# Substitutions in an antibody Fv against a Bacteroidales PIN domain protein

The starting design is an antibody Fv that sits across helices and a loop of a PIN domain-containing protein from Bacteroidales.

Starting design: VH: QVQLQQSGPRLVRPSQTLSLTCAISGDSVSNLMIAWSWIRQSPSRGLEWLGRTYLKSQWQNEYAVSVKSRITVNPDTSRNQFTLQLNSVTPEDTALYYCARSNKITSPAVFRYWGQGTLVTVSS VL: QSALTQPASVSGSPGQSITISCTGTSSNDLSDSSATWYQQHPDKAPKVLLYYDNIRSSGVSSRFSGSKSGNTASLTISGLQAEDQADYHCSSLSSSEGVVFGGGTKLTVL

Target: MKHYFVDTNVVIDMLADREGYADAACELFDAAGRGEVHLSICALSYSTIYYILRKYAGKENAISSLRDLTDYVSILPVDAEVIRKALYSEFSDYEDAIQHYAALQDASVEGIITRNIKDYEAVI

The predicted pose of the binder on its target:
């Protein structure tokens, strides 16, 4: 079974029902729920997702959505080491850096799923 | 290319049970990210959400308070469809009935896919 | 009685702007949720116009915009056109009642 780390924006596409992206994201997470693929996200992504979802769907729905999400993804920790590596990296986007180093903590992760125009794609 | 095709009788006598079926193509009724709803429309009440079914660890149902004592929404995985049963109908249940699909987690109030509608008349 | 309050009708002339309100009740407070707006032409199912208060569905003209202040969501149509004549519905997710709709607003373009 392939194991991928999922970019926070892909999760937001699904949970915020972003037109053009949500149907494909739903297929990905349905496959994860059936055990056809293993998905992981960064623990810090939960805070980012809550902040965005609360604006779109309200507090109760945002929390309920995040609870349901735990059935489809594994959560990778963000500790001081991940934070330090991200701060001293050459990444131009700090959140991307955090996700990168969180993903590297698990050697079984084979790639990172990111948004490609209306499709999702695994990149290394 | 998700399509919802409705069927069922268009005339029902008072006190009987209204039964409608919504056949799904281009998706599975068991899609873990999707909820399947019944919505009706009448001149006096406008649009009225009746209830939904969705799969979590087991099938879940949520019903509008106004019909909760009389309604059942059931999935049928073998035929890839879901049904509405509304017991003890009165002429006030005369309406145009729609089935609809939404994202289970984030957008239960956003319905992008609708059946063609079935006008059900309740009269002697 | 609808769970969300909309005016029964509004009217405007071509080129004008109009606003349709959608106000929550004590049990359906829109300040903690989001509104979805539907446009419905005769003999057709409702079509998503705006979701999450102000995000336009694909293919929806920028003449349509949404806002929310406190417990009231608003749909604004600028540069009114004859094809905008339709019924408009708002909806939201209520913690106590599930999915709720407004009573609908008939827009007439004169």
């Amino acid at each position: 079974m392939k194991h991928y780390f999922v970019d926070t924006n892909v999760v937001i596409d699904m949970l915020a029902d972003r037109e053009g992206y949500a149907d494909a994201a739903c297929e990905l997470f349905d496959a994860a729920g059936r055990g056809e693929v293993h998905l992981s996200i960064c623990a810090l992504s939960y805070s980012t997702i809550y902040y965005i979802l609360r604006k779109y769907a309200g507090k109760e729905n945002a929390i309920s959505s995040l609870r349901d999400l735990t059935d489809y993804v594994s959560i990778l920790p963000v500790d001081a080491e991940v934070i330090r590596k991200a701060l001293y990296s050459e990444f131009s986007d700090y959140e991307d850096a955090i996700q990168h180093y969180a993903a590297l903590q698990d050697a079984s992760v084979e790639g990172i799923i990111t948004r490609n125009i209306k499709d999702y794609e695994a990149v290394i | 290319q998700v399509q919802l095709q409705q069927s069922g009788p268009r005339l029902v006598r008072p006190s009987q049970t209204l039964s409608l079926t919504c056949a799904i193509s281009g998706d599975s009724v068991s899609n873990l990210m999707i909820a399947w709803s019944w919505i009706r429309q009448s001149p006096s009440r406008g649009l009225e959400w009746l209830g939904r079914t969705y799969l979590k660890s087991q099938w879940q149902n949520e019903y509008a308070v106004s019909v909760k004592s009389r309604i059942t929404v059931n999935p049928d995985t073998s035929r890839n469809q879901f049904t509405l049963q509304l017991n003890s109908v009165t002429p006030e249940d005369t309406a145009l009935y729609y089935c609809a699909r939404s994202n289970k987690i984030t957008s239960p109030a956003v319905f992008r896919y609708w059946g063609q509608g079935t006008l059900v008349t309740v009269s002697s | 009685q609808s769970a969300l309050t909309q005016p029964a009708s509004v009217s405007g002339s071509p080129g004008q702007s109009i606003t349709i309100s959608c106000t929550g009740t004590s049990s359906n407070d829109l300040s903690d949720s989001s509104a979805t707006w539907y446009q419905q032409h005769p003999d057709k199912a409702p079509k998503v116009l705006l979701y999450y208060d102000n995000i336009r569905s694909s293919g929806v003209s920028s003449r349509f915009s949404g806002s929310k202040s406190g417990n009231t969501a608003s749909l604004t149509i600028s540069g009114l056109q004859a094809e905008d004549q339709a019924d408009y519905h708002c909806s939201s997710l209520s913690s106590s009642e599930g999915v709720v709709f407004g009573g609908g607003t008939k827009l007439t373009v004169l």

All structures here are modeled, and every outcome is a computed prediction rather than a measurement. Numbering is sequential along each chain. Binder residues are marked heavy or light; all others are the target's.

CDR-H1 lies against the helix bearing Asp30 and against Tyr72. CDR-H3 reaches Leu15, Ser65 and the acidic Asp17, Glu19 and Asp23, while the light chain meets Tyr56 and Glu19.

## 1. Heavy Leu32Asn + heavy Arg112His

Heavy Leu32 rests against Gly33 and Tyr72, and heavy Arg112 forms salt bridges with Asp17 and Glu19. How do asparagine and histidine compare?

The candidate ranks lower than the start. Its placement is uncertain, so contacts cannot explain the result, though losing a hydrophobic side chain and a positive charge could both matter.

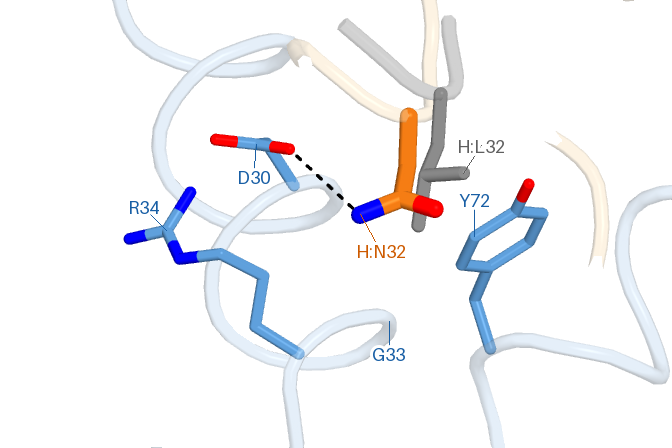
Heavy Leu32Asn near Gly33 and Tyr72, with the old side chain gray, the new one orange and target residues blue. The close-ups each come from a single predicted structure, whose polar contacts are dashed; the text follows the consensus of the predictions, so the two can differ.

## 2. Heavy Ser107Glu + light Tyr51Lys

Heavy Ser107 touches Asp17, while light Tyr51, in the framework, hydrogen-bonds to the Glu19 backbone. What happens when both become charged?

Predicted binding is weaker, and no reliable arrangement emerges. Repulsion between the new glutamate and Asp17 is one possible cause.

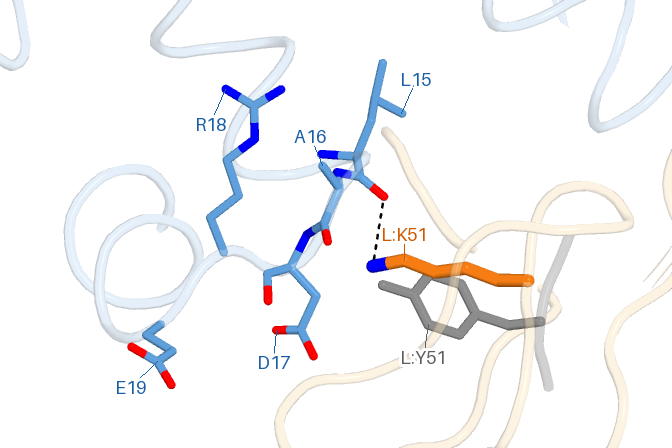
Light Tyr51Lys beside the target stretch from Leu15 to Glu19.

## 3. Heavy Leu32Phe + light Ser33Thr

Heavy Leu32 contacts Gly33 and Tyr72; light Ser33, in CDR-L1, only grazes Ala57. What does enlarging both do?

Predicted affinity is about unchanged, and the start remains the running best. Phenylalanine keeps the old contacts and adds Arg34, and threonine hydrogen-bonds to Asn61. Heavy Ser30 loses its backbone bond to Arg34, perhaps canceling those gains.

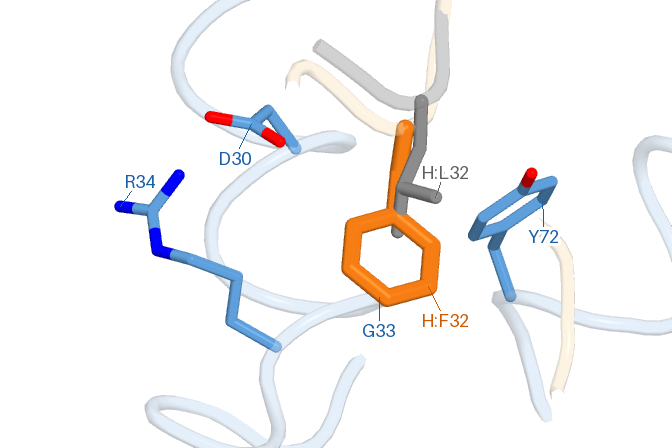
Heavy Leu32Phe with Gly33, Arg34 and Tyr72.

## 4. Heavy Thr106Gly + light Ser33Val

Heavy Thr106, in CDR-H3, touches Leu15 and hydrogen-bonds to its backbone; light Ser33 skims Ala57. What follows from removing one side chain and making the other hydrophobic?

This is a far better predicted binder and becomes the running best. The glycine backbone bonds to Ser65, neighboring heavy Ser107 gains hydrogen bonds to the Leu15 backbone, and valine settles against Ala57. Glycine may let the loop fit more closely, although this pair does not separate the two effects.

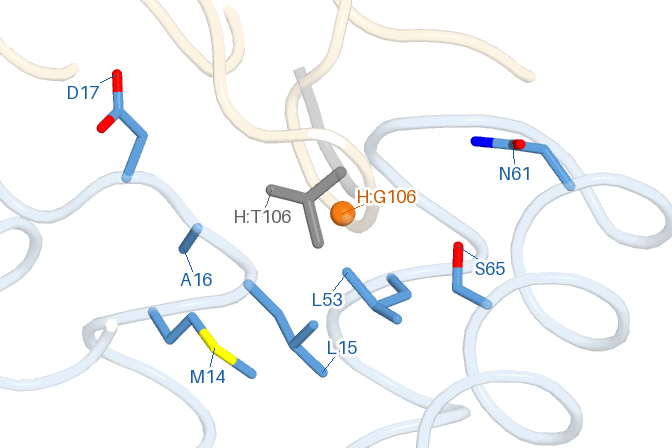
Heavy Thr106Gly with Leu15, Leu53 and Ser65.

## 5. Heavy Gly106Phe + light Ser34Lys

Heavy Gly106 bonds to Ser65, and light Ser34 to the backbones of Lys55 and Tyr56. How do long side chains fare here?

Predicted affinity decreases sharply. Phenylalanine reaches Val11, Met14, Leu15 and Leu53, but the bond between the heavy Ser107 and Leu15 backbones disappears. Lysine touches Tyr56 without serine's hydrogen bonds. Added hydrophobic contact apparently cannot replace the backbone fit.

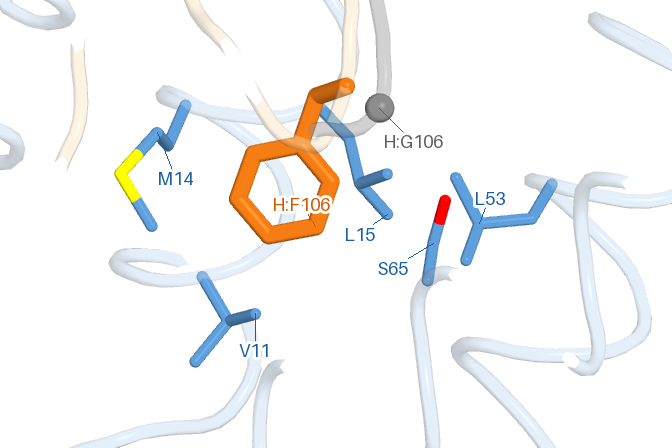
Heavy Gly106Phe among Val11, Met14, Leu15 and Leu53.

## 6. Heavy Ser30Val + heavy Arg112Tyr

Heavy Ser30 bonds through its backbone to Arg34, and heavy Arg112 pairs with Asp17 and Glu19. Where do valine and tyrosine rank?

They rank far lower. Valine preserves the backbone bond, whereas tyrosine scarcely reaches Asp17, making the lost salt bridges the likelier cause.

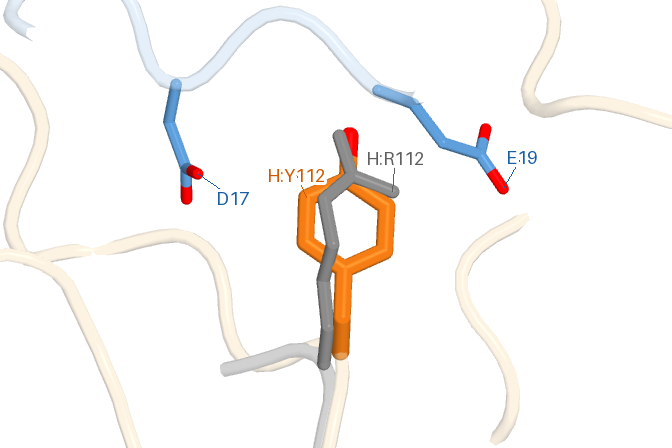
Heavy Arg112Tyr with Asp17 and Glu19.

## 7. Heavy Asn31Phe + heavy Tyr113Arg

Heavy Asn31 lies against Asp30, and heavy Tyr113 hydrogen-bonds to Asp23. What if the first gains a ring and the second a charge?

The ranking hardly moves, and neither substitution is kept. Phenylalanine spreads over Cys26, Glu27 and Asp30, but arginine finds no lasting partner and heavy Arg101 loses its bridge to Asp23. Gains and losses may balance.

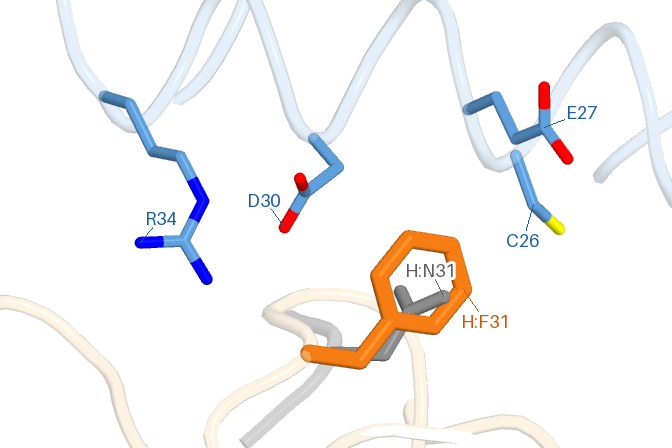
Heavy Asn31Phe beside Cys26, Glu27 and Asp30.

## 8. Heavy Arg101Thr + heavy Ser107Asp

Heavy Arg101 pairs with Asp23, while heavy Ser107 bonds to the backbone from Leu15 to Asp17 and touches Tyr56. How does a more negative CDR-H3 do?

Predicted binding is much weaker. Threonine makes no stable contact, aspartate merely brushes Asn61, and heavy Arg112 loses its bond to the Asp17 backbone. The acidic target loop probably disfavors the shift in charge.

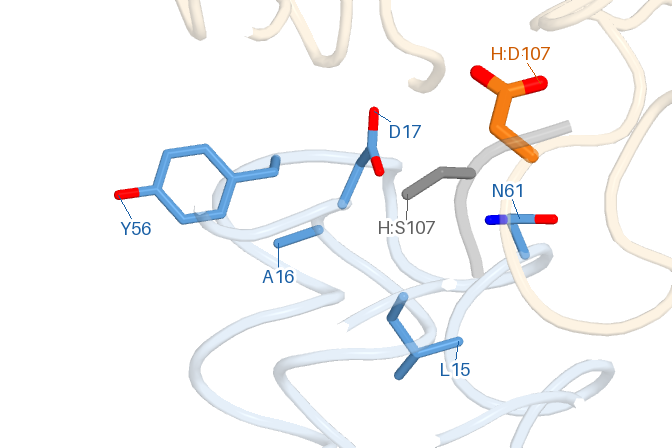
Heavy Ser107Asp with Leu15, Asp17 and Asn61.

## 9. Heavy Arg101Lys + heavy Ser107Ile

The same two residues hold Asp23 and the backbone around Leu15. What about lysine and isoleucine instead?

The candidate ranks about level with the running best, which stays. Lysine only grazes Asp23; isoleucine keeps the backbone pairing with Leu15 and leans on Leu53 and Tyr56. This suggests that serine's hydroxyl and the Asp23 bridge are negotiable, and that charge or backbone fit matters more in candidate 8.

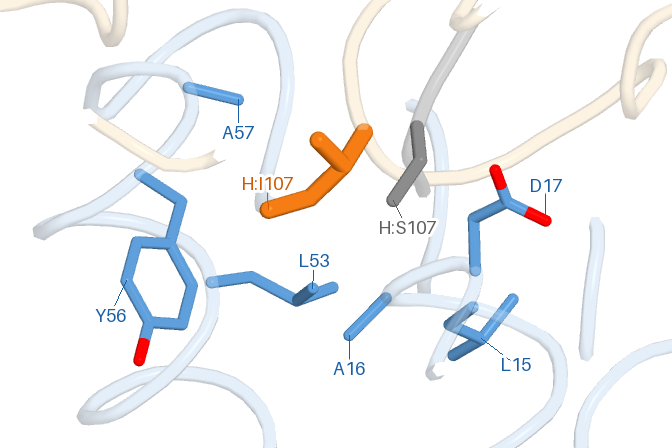
Heavy Ser107Ile with Leu15, Leu53 and Tyr56.

## 10. Heavy Gly106Asn + light Ser34Phe

Heavy Gly106 bonds to Ser65, and light Ser34 to Lys55 and Tyr56. What comes of an amide and an aromatic ring?

The result is a far poorer predicted binder, with no dependable pose to inspect. Crowding at either small residue is plausible.

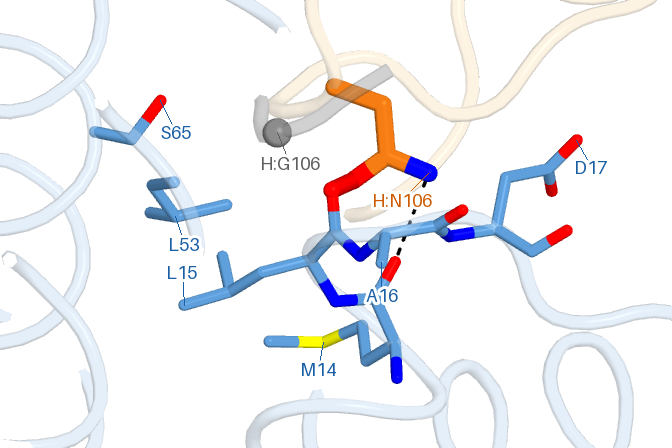
Heavy Gly106Asn near Leu15, Leu53 and Ser65.

## 11. Light Val33Asn + light Ser34Val

Light Val33 touches Ala57, and light Ser34 bonds to the adjacent target backbone. What if the polar and hydrophobic positions trade places?

Predicted affinity decreases. Asparagine has no steady partner, valine meets Tyr56 without hydrogen bonds, and heavy Ser107 loses its bonds to Leu15. These missing bonds likely contribute.

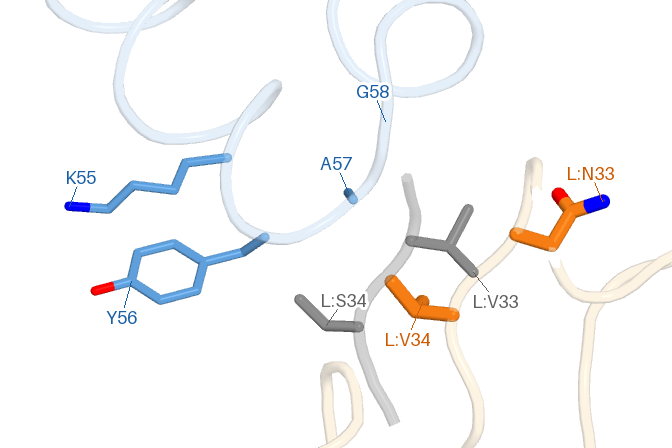
Light Val33Asn + light Ser34Val beside Lys55, Tyr56 and Ala57.

## 12. Light Ser34Trp + light Tyr52Phe

Light Ser34 bonds to Lys55 and Tyr56, while light Tyr52, in CDR-L2, covers Ala16 and Tyr56. How does this aromatic pair compare?

It ranks lower. Phenylalanine retains tyrosine's contacts, and tryptophan touches Tyr56, Ala57 and Asn61 but forfeits serine's hydrogen bonds, the more probable cost.

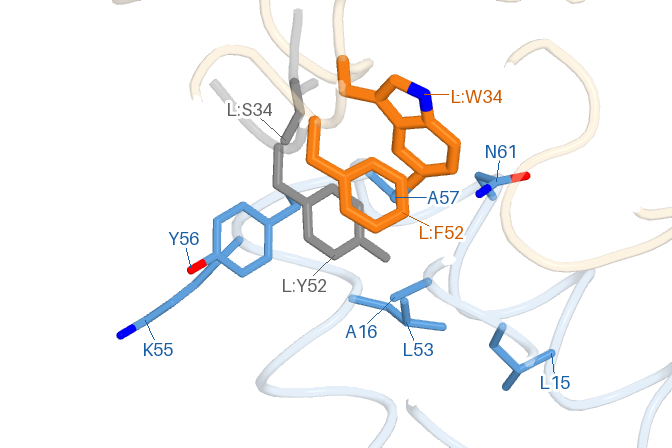
Light Ser34Trp + light Tyr52Phe with Ala16, Tyr56, Ala57 and Asn61.

## 13. Light Ser57Thr + light Ser58Asn

In CDR-L2, light Ser57 skims Glu19, and light Ser58 touches it and bonds to it through the backbone. Do larger polar residues matter?

Predicted binding is much the same, so the running best stands. The contacts persist, as is reasonable for a bond that uses the binder's backbone.

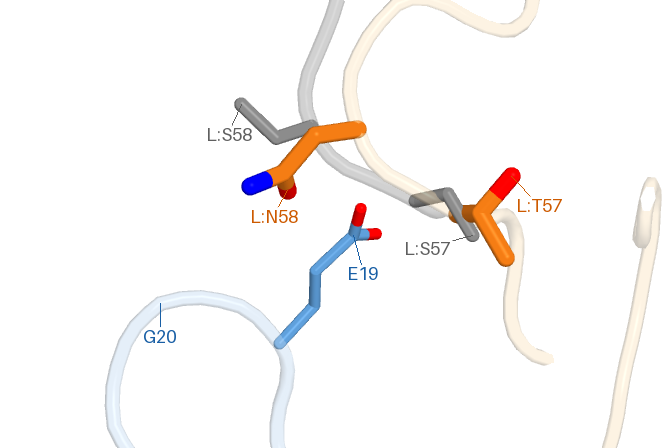
Light Ser57Thr + light Ser58Asn near Glu19 and Gly20.

## 14. Heavy Gly106Leu + light Val33Ser

Heavy Gly106 bonds to Ser65, and light Val33 rests on Ala57. What do leucine and a return to serine bring?

Predicted affinity decreases greatly. Leucine contacts Leu15 and Leu53 but lacks the Ser65 bond, heavy Ser107 loses its Leu15 bonds, and serine just brushes Tyr56. As in candidate 5, bulk seems to displace the CDR-H3 backbone.

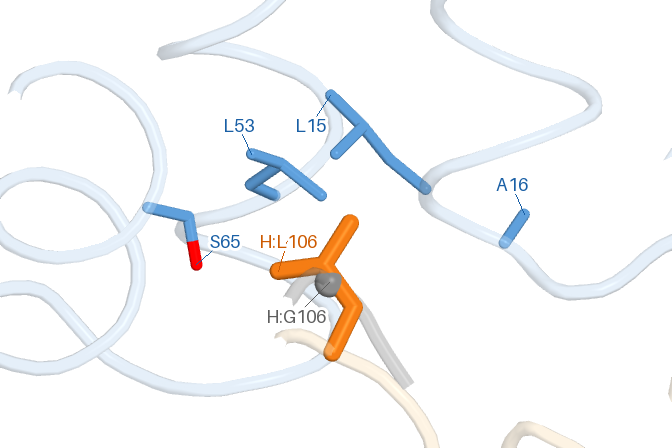
Heavy Gly106Leu with Leu15, Leu53 and Ser65.

## 15. Heavy Arg101Ser + heavy Arg112Gly

Heavy Arg101 bridges to Asp23, and heavy Arg112 to Asp17 and Glu19. How do small, neutral replacements fare?

The candidate ranks far lower. Neither new residue holds the target, probably leaving the acidic patch without its complementary charges.

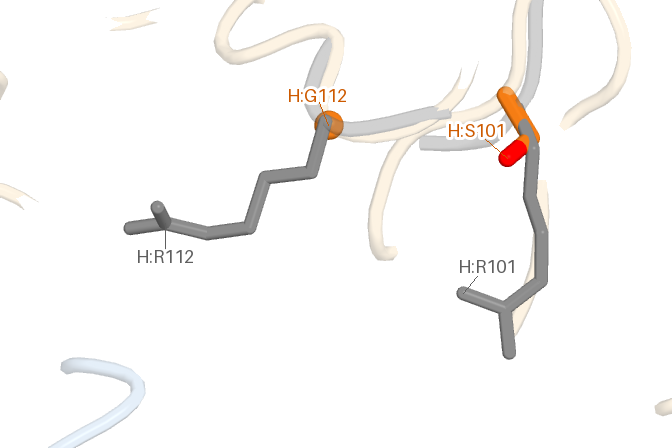
Heavy Arg101Ser + heavy Arg112Gly, with the old binder laid onto the new pose and no target residue near enough to draw.

## 16. Heavy Asn103Leu + light Ile55Lys

Heavy Asn103, in CDR-H3, hydrogen-bonds to Asp17 and the Met14 backbone; light Ile55 has no regular contact in the running best. What do leucine and lysine change?

Predicted binding is stronger, and both substitutions enter the running best. Leucine lies against Leu15 and Asp17, while lysine finds no steady partner. Nonpolar contact may outweigh the lost hydrogen bonds, though lysine could also attract the acidic target from a distance.

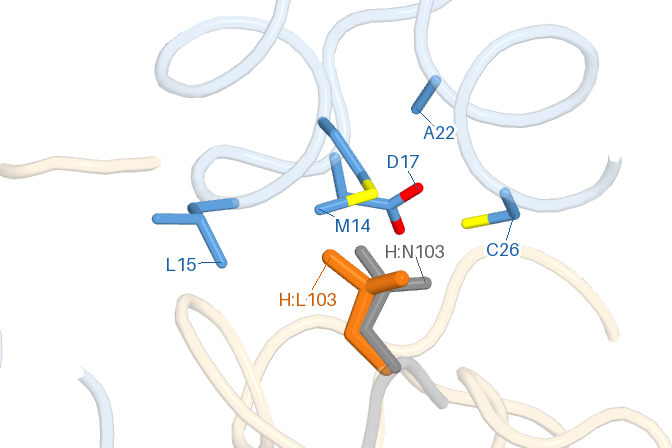
Heavy Asn103Leu with Met14, Leu15 and Asp17.

## 17. Heavy Val110Ile + light Val33Ser

Heavy Val110, in CDR-H3, grazes Asp17 and Tyr56, and light Val33 now contacts Tyr56 and Ala57. What happens when the first grows and the second shrinks?

The candidate ranks higher and becomes the running best. Both new residues make only faint contact, which does not explain the gain. The effect may be indirect, since heavy Leu103 now reaches Met14 and heavy Arg112 presses against Asp17.

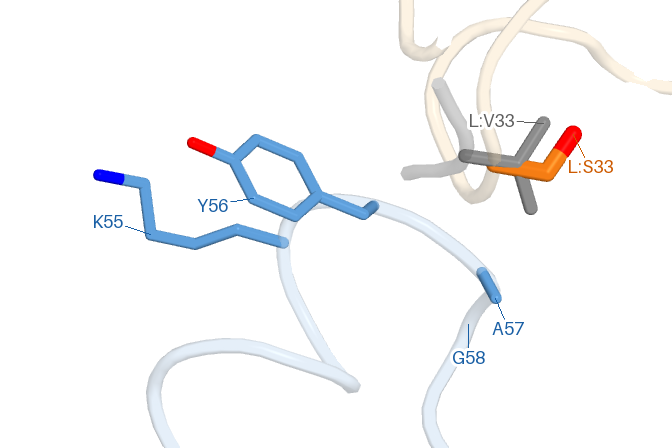
Light Val33Ser beside the target stretch from Lys55 to Gly58.

## What this target wants

Candidate 17 is the best overall and a far better predicted binder than the start. It carries heavy Asn103Leu + heavy Thr106Gly + heavy Val110Ile + light Ile55Lys, with light Ser33 restored.

Final design: VH: QVQLQQSGPRLVRPSQTLSLTCAISGDSVSNLMIAWSWIRQSPSRGLEWLGRTYLKSQWQNEYAVSVKSRITVNPDTSRNQFTLQLNSVTPEDTALYYCARSLKIGSPAIFRYWGQGTLVTVSS VL: QSALTQPASVSGSPGQSITISCTGTSSNDLSDSSATWYQQHPDKAPKVLLYYDNKRSSGVSSRFSGSKSGNTASLTISGLQAEDQADYHCSSLSSSEGVVFGGGTKLTVL

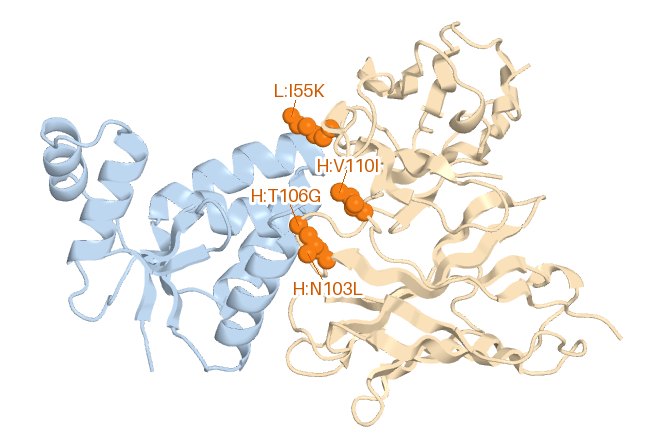
The final complex, with the target pale blue, the binder pale orange and side chains differing from the start as orange spheres.

The predictions favor a CDR-H3 that fits closely around Leu15: glycine at heavy 106, backbone pairing from heavy 107, and probably leucine at heavy 103. They also favor arginine at heavy 112 facing Asp17 and Glu19, and a small hydrogen-bonding serine at light 34 beside Tyr56. Hydrophobic residues at heavy 32 and heavy 33 cover the Tyr72 region, though the latter is never varied.

They disfavor larger residues at heavy 106 or light 34, acidic ones at heavy 107, and loss of the charge at heavy 112. Because the substitutions come in pairs, each preference is an inference, but extra side-chain contact repeatedly ranks lower when it costs the backbone hydrogen bonds at Leu15 or Tyr56.